Minibinder design against a DUF4240 domain-containing protein from Actinomycetes

Target sequence: MTDTTGNVGRRPTRADEARFWALVESAWESLGAEPAALRRALVERTPGSGDTDLCTVGDWLDPFLDPFLDNLRDLCAQASSQDLADLDRVVERKLYEIDRSDIHEATDGSDDGFLYCRGFIVALGREFYEAVSADPAAAILDAECERMCYFFAHLHRERFGGWPDTGSGISRESASNAAGWRD

Starting binder sequence: RKKMTLEEALEFVREVAEKHDIDESNAEVHSSSGNVIEIKFSDSNGNVLRIFFVFRGGDIYLVAYWRVRR

Co-folded model of the target and the binder:
Amino acid sequence: MTDTTGNVGRRPTRADEARFWALVESAWESLGAEPAALRRALVERTPGSGDTDLCTVGDWLDPFLDPFLDNLRDLCAQASSQDLADLDRVVERKLYEIDRSDIHEATDGSDDGFLYCRGFIVALGREFYEAVSADPAAAILDAECERMCYFFAHLHRERFGGWPDTGSGISRESASNAAGWRD
Amino acid sequence: RKKMTLEEALEFVREVAEKHDIDESNAEVHSSSGNVIEIKFSDSNGNVLRIFFVFRGGDIYLVAYWRVRR
Repeated sequence: MTDTTGNVGRRPTRADEARFWALVESAWESLGAEPAALRRALVERTPGSGDTDLCTVGDWLDPFLDPFLDNLRDLCAQASSQDLADLDRVVERKLYEIDRSDIHEATDGSDDGFLYCRGFIVALGREFYEAVSADPAAAILDAECERMCYFFAHLHRERFGGWPDTGSGISRESASNAAGWRD
Repeated sequence: RKKMTLEEALEFVREVAEKHDIDESNAEVHSSSGNVIEIKFSDSNGNVLRIFFVFRGGDIYLVAYWRVRR
């Protein structure tokens, strides 16, 4: 029995999640060692050190985000409609799972900006995503990646003429995950 | 972005080490590919202070600095 009690929406498979994260890493790898070093530094950062923490890593990564997404697009050049729907279901779920008030407080005070901050957290890869999920203070202020949020959905529309059917029943919008906003 | 001379970068490293009562002779310098340099200090309790610079076009920029808790 693998049915999820109380959850009627379709979830990504572990294989699709692994494929998504592998694509993300491949898309970053071709951009060279500078963004790799900066991404690794963020993963290894521990919040709450002293009165002198400084982090402008997001600003230094920002010029690499469009090239990263261009690489991701190229890596998906042969993706089927089903492949793109499966990948979109992963991104949709990952954005939903960090739709939390504590992460919102750590990233950006605006409602629209919070979705884009979650896009950045997904775009930086699995390790950073998991670090932020486990401890919201690992997030960084004002780092956004709007294009990540609907990336596979837009690619699907471009290539196949419509939005993918993820069957998930969840929304990417901020505050749509009620469990993350309880207080 | 704050440009620094080499002398200013070295002074910053010294100031951070002094603020945290760390002997700068214990500094480890780690060069990353892609013009990112990390300077790393460990205190006697195993906490690590990390300072990151980017070298680009002959200029030095302080990118980040933080303490990693044990």

All structures and binding outcomes here were computed predictions, with nothing measured in the lab.

Round 1 made the binder mutations V54→L and R67→V, and the predicted interaction with the target was weakened. In strand 3, leucine kept the valine's contact with target W60 and also reached target E34. Position 67, in strand 4, only grazed the target with either side chain. Binder H20 gained a contact with target T52, but binder W66 came away from target C55 and V57, which may have outweighed the additions. The starting design remained the baseline.

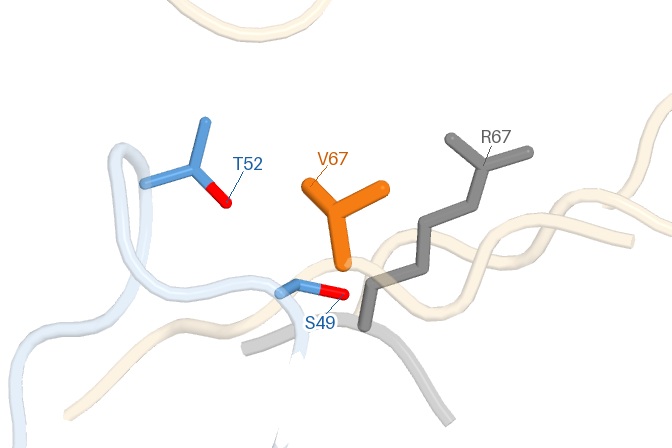
R67→V beside target S49 and T52, with the old side chain in gray, the new one in orange and target residues in blue. These views use one predicted model apiece and draw its polar contacts as dashes; the text counts only contacts that most of the models share.

Round 2 paired V54→L with A64→I, and the modelled interface bound worse. The leucine again touched target E34 and W60. In strand 4, isoleucine rested against target R45 and V57, where alanine had made only glancing contacts. Next door, binder Y65 lost its backbone hydrogen bond with target L54, and binder L62 and W66 lost contacts with target L54 and C55, respectively. The added bulk may have shifted the strand, though the two mutations could not be judged separately. Neither was kept.

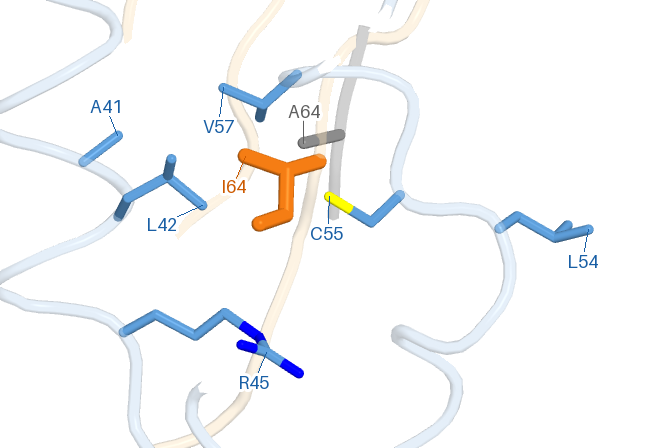
A64→I among target A41, R45, L54, C55 and V57.

Round 3 swapped in S33→E and W66→Y, and the design ended up a stronger binder in the prediction. The loop serine had touched target A33, while glutamate also touched G32 and hydrogen-bonded to the A33 backbone. In strand 4, tryptophan had lain against target A41, R45, C55 and V57. Tyrosine kept the first two contacts, hydrogen-bonded to target E44 and made a backbone hydrogen bond with target T52. Its hydroxyl on an aromatic ring plausibly suited this partly charged patch. Binder E38 also formed a salt bridge with target R40. Both mutations entered the baseline.

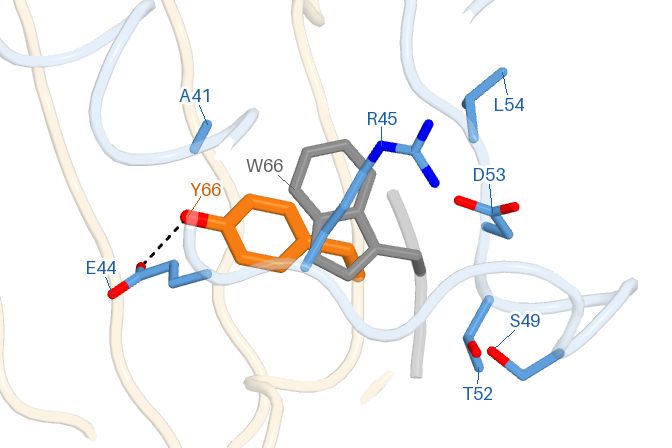
W66→Y with target A41, E44, R45 and T52.

For R1→F and R67→Q in round 4, the computed outcome against the new baseline was a loss. At the binder's N-terminus, arginine had rested on target W60, and phenylalanine touched both W60 and D59. Arginine and glutamine at position 67 made the same backbone hydrogen bonds with target T46. Removing two positive charges near an acidic target may have been costly. Elsewhere, binder K19, N35 and F52 lost contacts with target D51, E34 and A41, respectively. The pair was dropped.

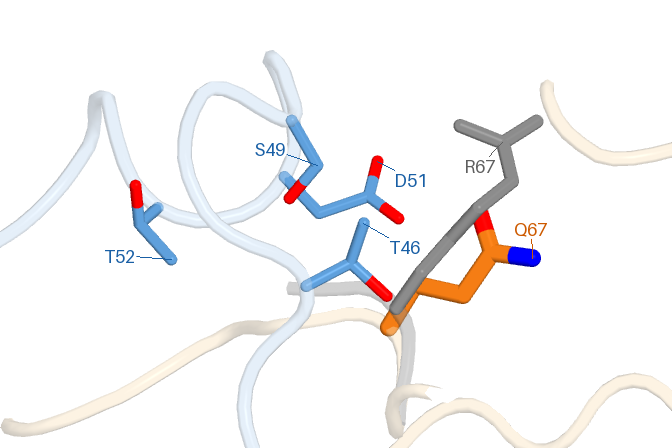
R67→Q near target T46, S49, D51 and T52.

Relative to the baseline, E33→L and Y66→H in round 5 made the design a poorer predicted binder. Leucine, whose side chain cannot hydrogen-bond, lost the glutamate's bond to the target A33 backbone and hardly touched that residue. Histidine retained only the contact with target R45, giving up the tyrosine's packing on A41 and E44 and its hydrogen bonds with E44 and T52. The shorter side chain probably could not span the patch. Both positions had lost contacts, so either could have been responsible, and the baseline stood.

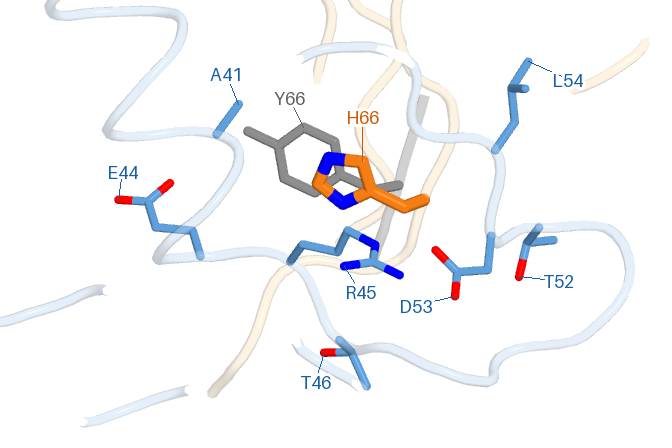
Y66→H with target A41, E44, R45 and T52.

In the round 6 variant, F52→L with R56→K, the predicted interaction was strengthened. Both positions lay in strand 3. Phenylalanine had pressed against target A37 and A41, whereas leucine only brushed A37 and L38. Lysine did what arginine had done, forming a salt bridge with target E34 and lying against W60. Binder N35 lost a hydrogen bond to target E34. The contacts did not explain the gain, although a smaller side chain may have sat more easily against the target helix. Both mutations were carried forward.

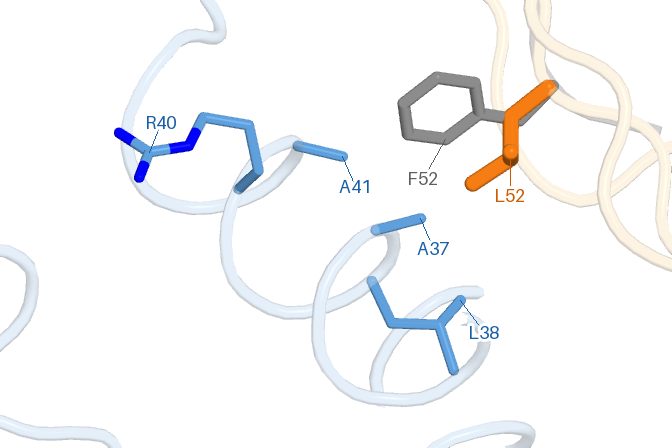
F52→L facing target A37, L38, R40 and A41.

With R1→W and R69→W in round 7, the modelled interface bound far worse. Tryptophan at position 1 touched target D59 and W60, as phenylalanine had. In the C-terminal loop, R69 had hydrogen-bonded through its side chain to the target R45 backbone and had touched P47. Tryptophan lost both contacts and settled against target T46, bonding through its own backbone to E44 and T46. Arginine's long, flexible hydrogen-bond donor probably suited the exposed backbone at the end of this target helix better than a rigid ring did. Both arginines stayed.

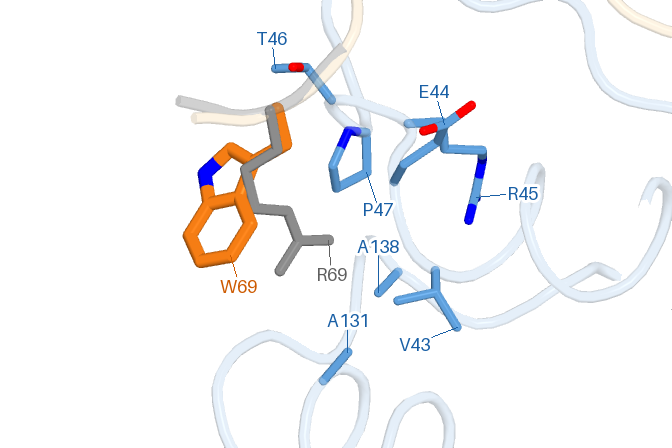
R69→W beside target E44, R45, T46 and P47.

Round 8 introduced E38→K and Y61→I, leaving a much weaker predicted binder. In strand 2, glutamate had only skimmed target A37, and lysine packed against it. The charge reversal, however, put a positive group near target R40, which E38 had paired with in round 3. In strand 4, isoleucine still touched target W60 but lacked the tyrosine's flat aromatic face. Binder Y66 also lost its backbone bond with target T52, which passed to binder R67. Charge repulsion or a poorer fit to W60 could have explained the drop. The baseline was unchanged.

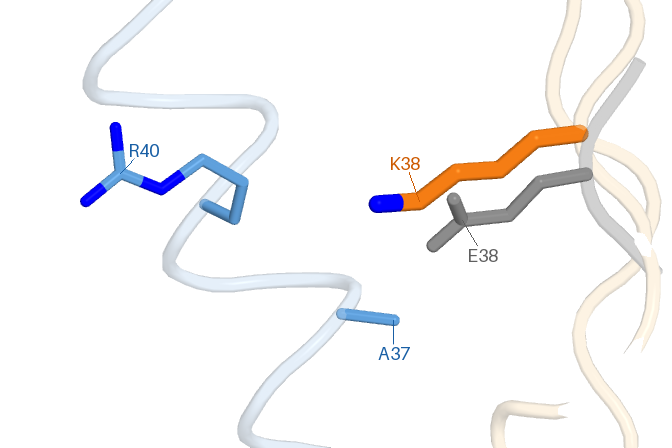
E38→K near target A37 and R40.

The predicted outcome of round 9, S32→A with V36→H, was a loss against the baseline. Position 32, in strand 1, stayed in marginal contact with target A33. In strand 2, valine had touched target E34, and histidine touched A33 as well. Farther away, binder V63 lost its backbone hydrogen bonds with target T56, and binder L62 left target L54. The larger histidine may have tilted the binder's sheet and loosened strand 4. Neither mutation was retained.

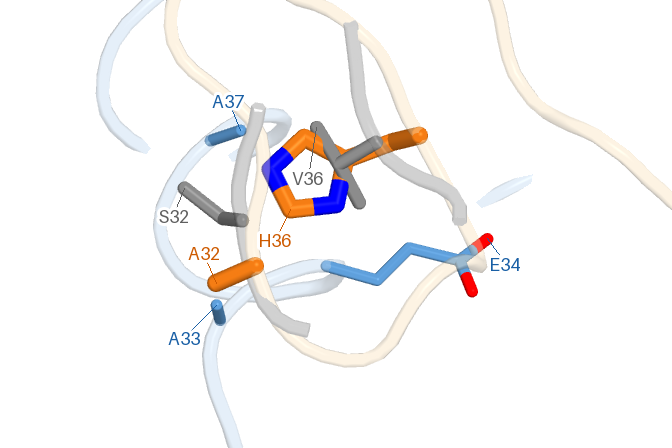
V36→H and S32→A with target A33, E34 and A37.

Round 10 tried L52→T and Y65→M, which made the design a poorer binder than the baseline in the model. Threonine, like leucine, had little contact with target A37, and it no longer reached L38. Y65 had packed on target T52 and paired its backbone with target L54. Methionine instead touched target D51 and made a backbone hydrogen bond to target T52. The backbone pairing between binder V63 and target T56 also went, suggesting that the ring had helped keep strand 4 aligned. The pair was discarded.

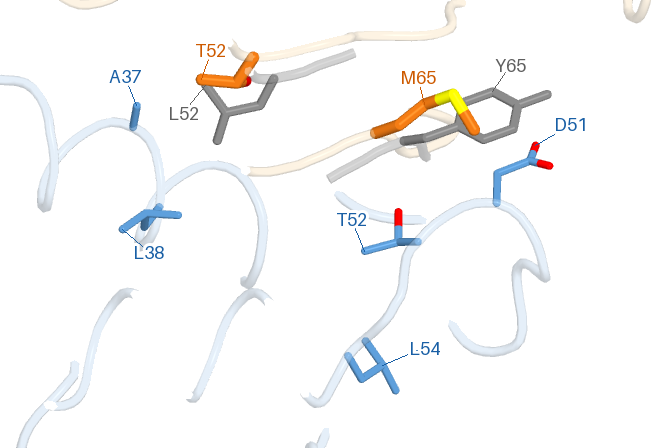
Y65→M and L52→T with target A37, L38, D51, T52 and L54.

In round 11, F41→L and V54→L strengthened the predicted interaction. Position 41, in strand 2, had no lasting target contact before or after, so any effect was presumably indirect, through the binder's own packing. Leucine at 54 once more added target E34 to the valine's contact with W60. The same mutation had appeared in two losing pairs, in rounds 1 and 2, so its value may have depended on the surrounding sequence, or F41→L may have supplied the gain. Both joined the baseline.

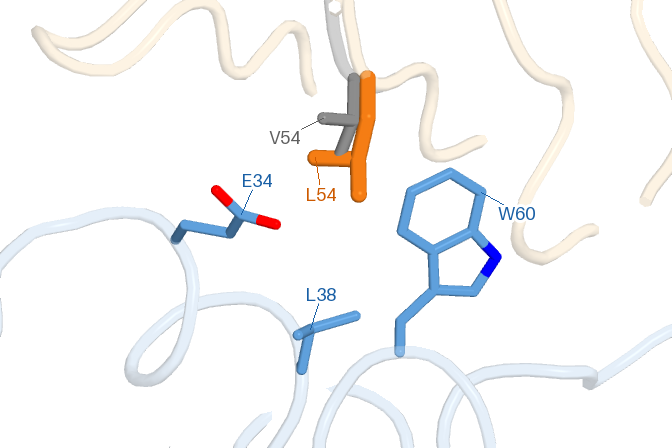
V54→L with target E34, L38 and W60.

For S42→T and A64→I in round 12, the modelled interface bound about the same. Neither serine nor threonine at 42, in strand 2, held a contact with the target. Isoleucine at 64 turned the alanine's light touch on target V57 into packing, and binder R67 gained a backbone hydrogen bond to target S49. Against that, binder K19 lost its salt bridge with target D51, and binder V63 its backbone bonds with target T56. As in round 2, extra packing at 64 came with lost strand pairing, though here the changes seemed to cancel. The baseline was kept.

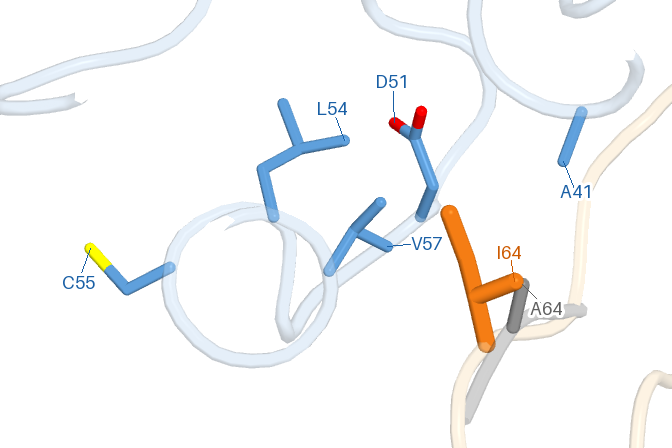
A64→I beside target L54, C55 and V57.

With K2→W and Y66→Q swapped in for round 13, the design ended up a weaker predicted binder. Near the N-terminus, lysine had made no stable contact, and tryptophan merely brushed target L54. Glutamine at 66 behaved like the earlier histidine, keeping target R45 but losing A41, E44 and the backbone bond with T52. Polarity alone seemed insufficient here without the tyrosine's reach and ring. Neither mutation went forward.

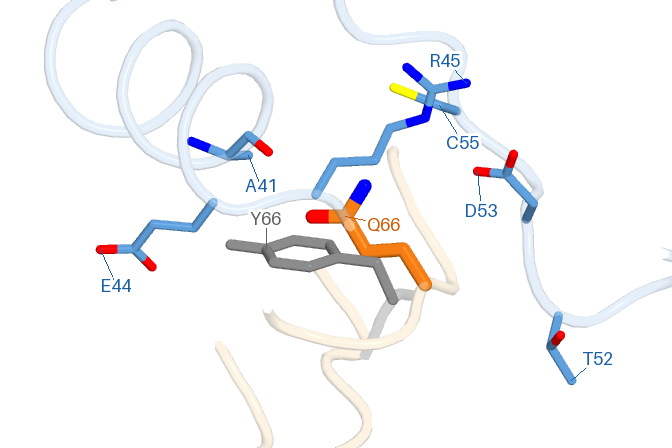
Y66→Q with target A41, E44, R45 and T52.

Round 14 combined L54→H and R69→D, and the computed result was a large loss against the baseline. Histidine hydrogen-bonded to target E34 but gave up the leucine's contact with W60, and binder K56 lost its salt bridge with E34. R69 had hydrogen-bonded to the backbones of target V43, E44 and R45, while aspartate contacted only T46. A short, negative side chain cannot donate bonds to backbone carbonyls and would probably be repelled at a helix's C-terminal end. The baseline stayed as it was.

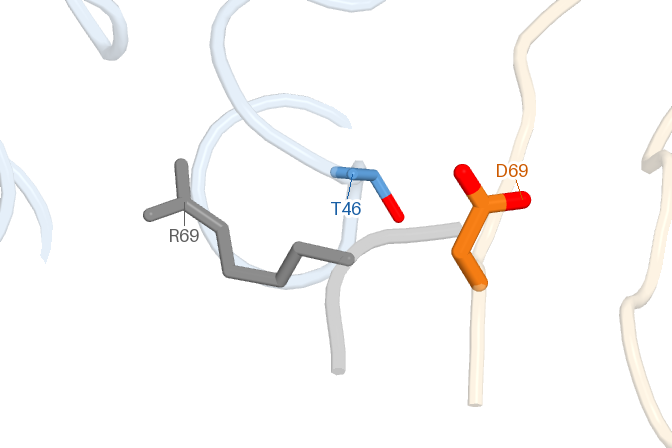
R69→D at target T46, with the old binder laid onto the new pose.

In round 15, K19→M and R50→A made the design a far poorer predicted binder than the baseline. K19, in helix 1, had formed a salt bridge with target D51, and R50, in strand 3, one with target E44. Neither uncharged replacement kept a steady contact. Binder K56 also left target W60, and binder V63 lost its backbone bonds with target T56. The salt bridges probably helped hold the binder in position, though their separate contributions were not tested. Both mutations were rejected.

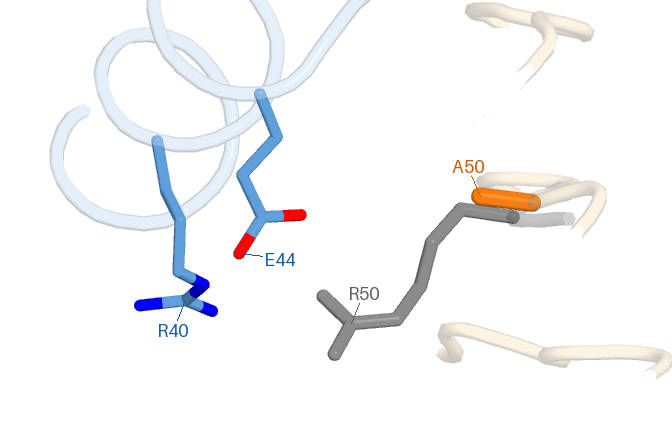
R50→A near target R40 and E44.

The best design was the one from round 11, carrying S33→E, F41→L, F52→L, V54→L, R56→K and W66→Y. It was predicted to bind far better than the starting design, with a confidently modelled interface.

Final binder sequence: RKKMTLEEALEFVREVAEKHDIDESNAEVHSSEGNVIEIKLSDSNGNVLRILFLFKGGDIYLVAYYRVRR

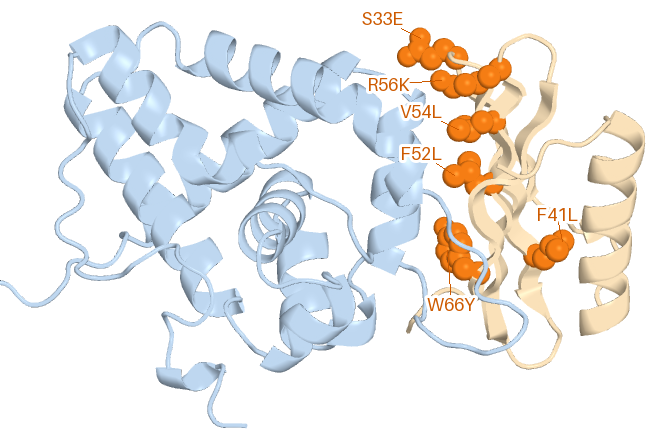
The whole final complex, with the target in pale blue, the binder in pale orange and the side chains that differ from the start as orange spheres.

Because mutations came in pairs, preferences at single positions remained inferences. Overall, the predictions favored a binder whose strand 4 lay along the target's backbone, with V63, Y65, Y66 and R67 pairing with target T56, L54, T52 and T46, respectively. Tyrosine was the preferred side chain at 66, where it both packed and hydrogen-bonded to target E44, and the best design kept tyrosines at 61 and 65. Target W60 was covered by binder R1, L54, K56, Y61 and V63. Along the target helix from A33 to A41, the favored binder residues were a hydrogen-bonding glutamate at 33 and modest hydrophobic side chains at 36 and 52.

The predictions also favored complementary charges: binder K19, R50 and K56 opposite target D51, E44 and E34, binder E38 opposite target R40, and binder R69 donating hydrogen bonds to the target backbone at V43 and R45. Every large predicted loss involved removing or reversing at least one of these charges. The other changes to avoid were aromatic replacements for binder R1, shorter polar residues at 66, and added bulk that gained a local contact while loosening strand 4 from the target.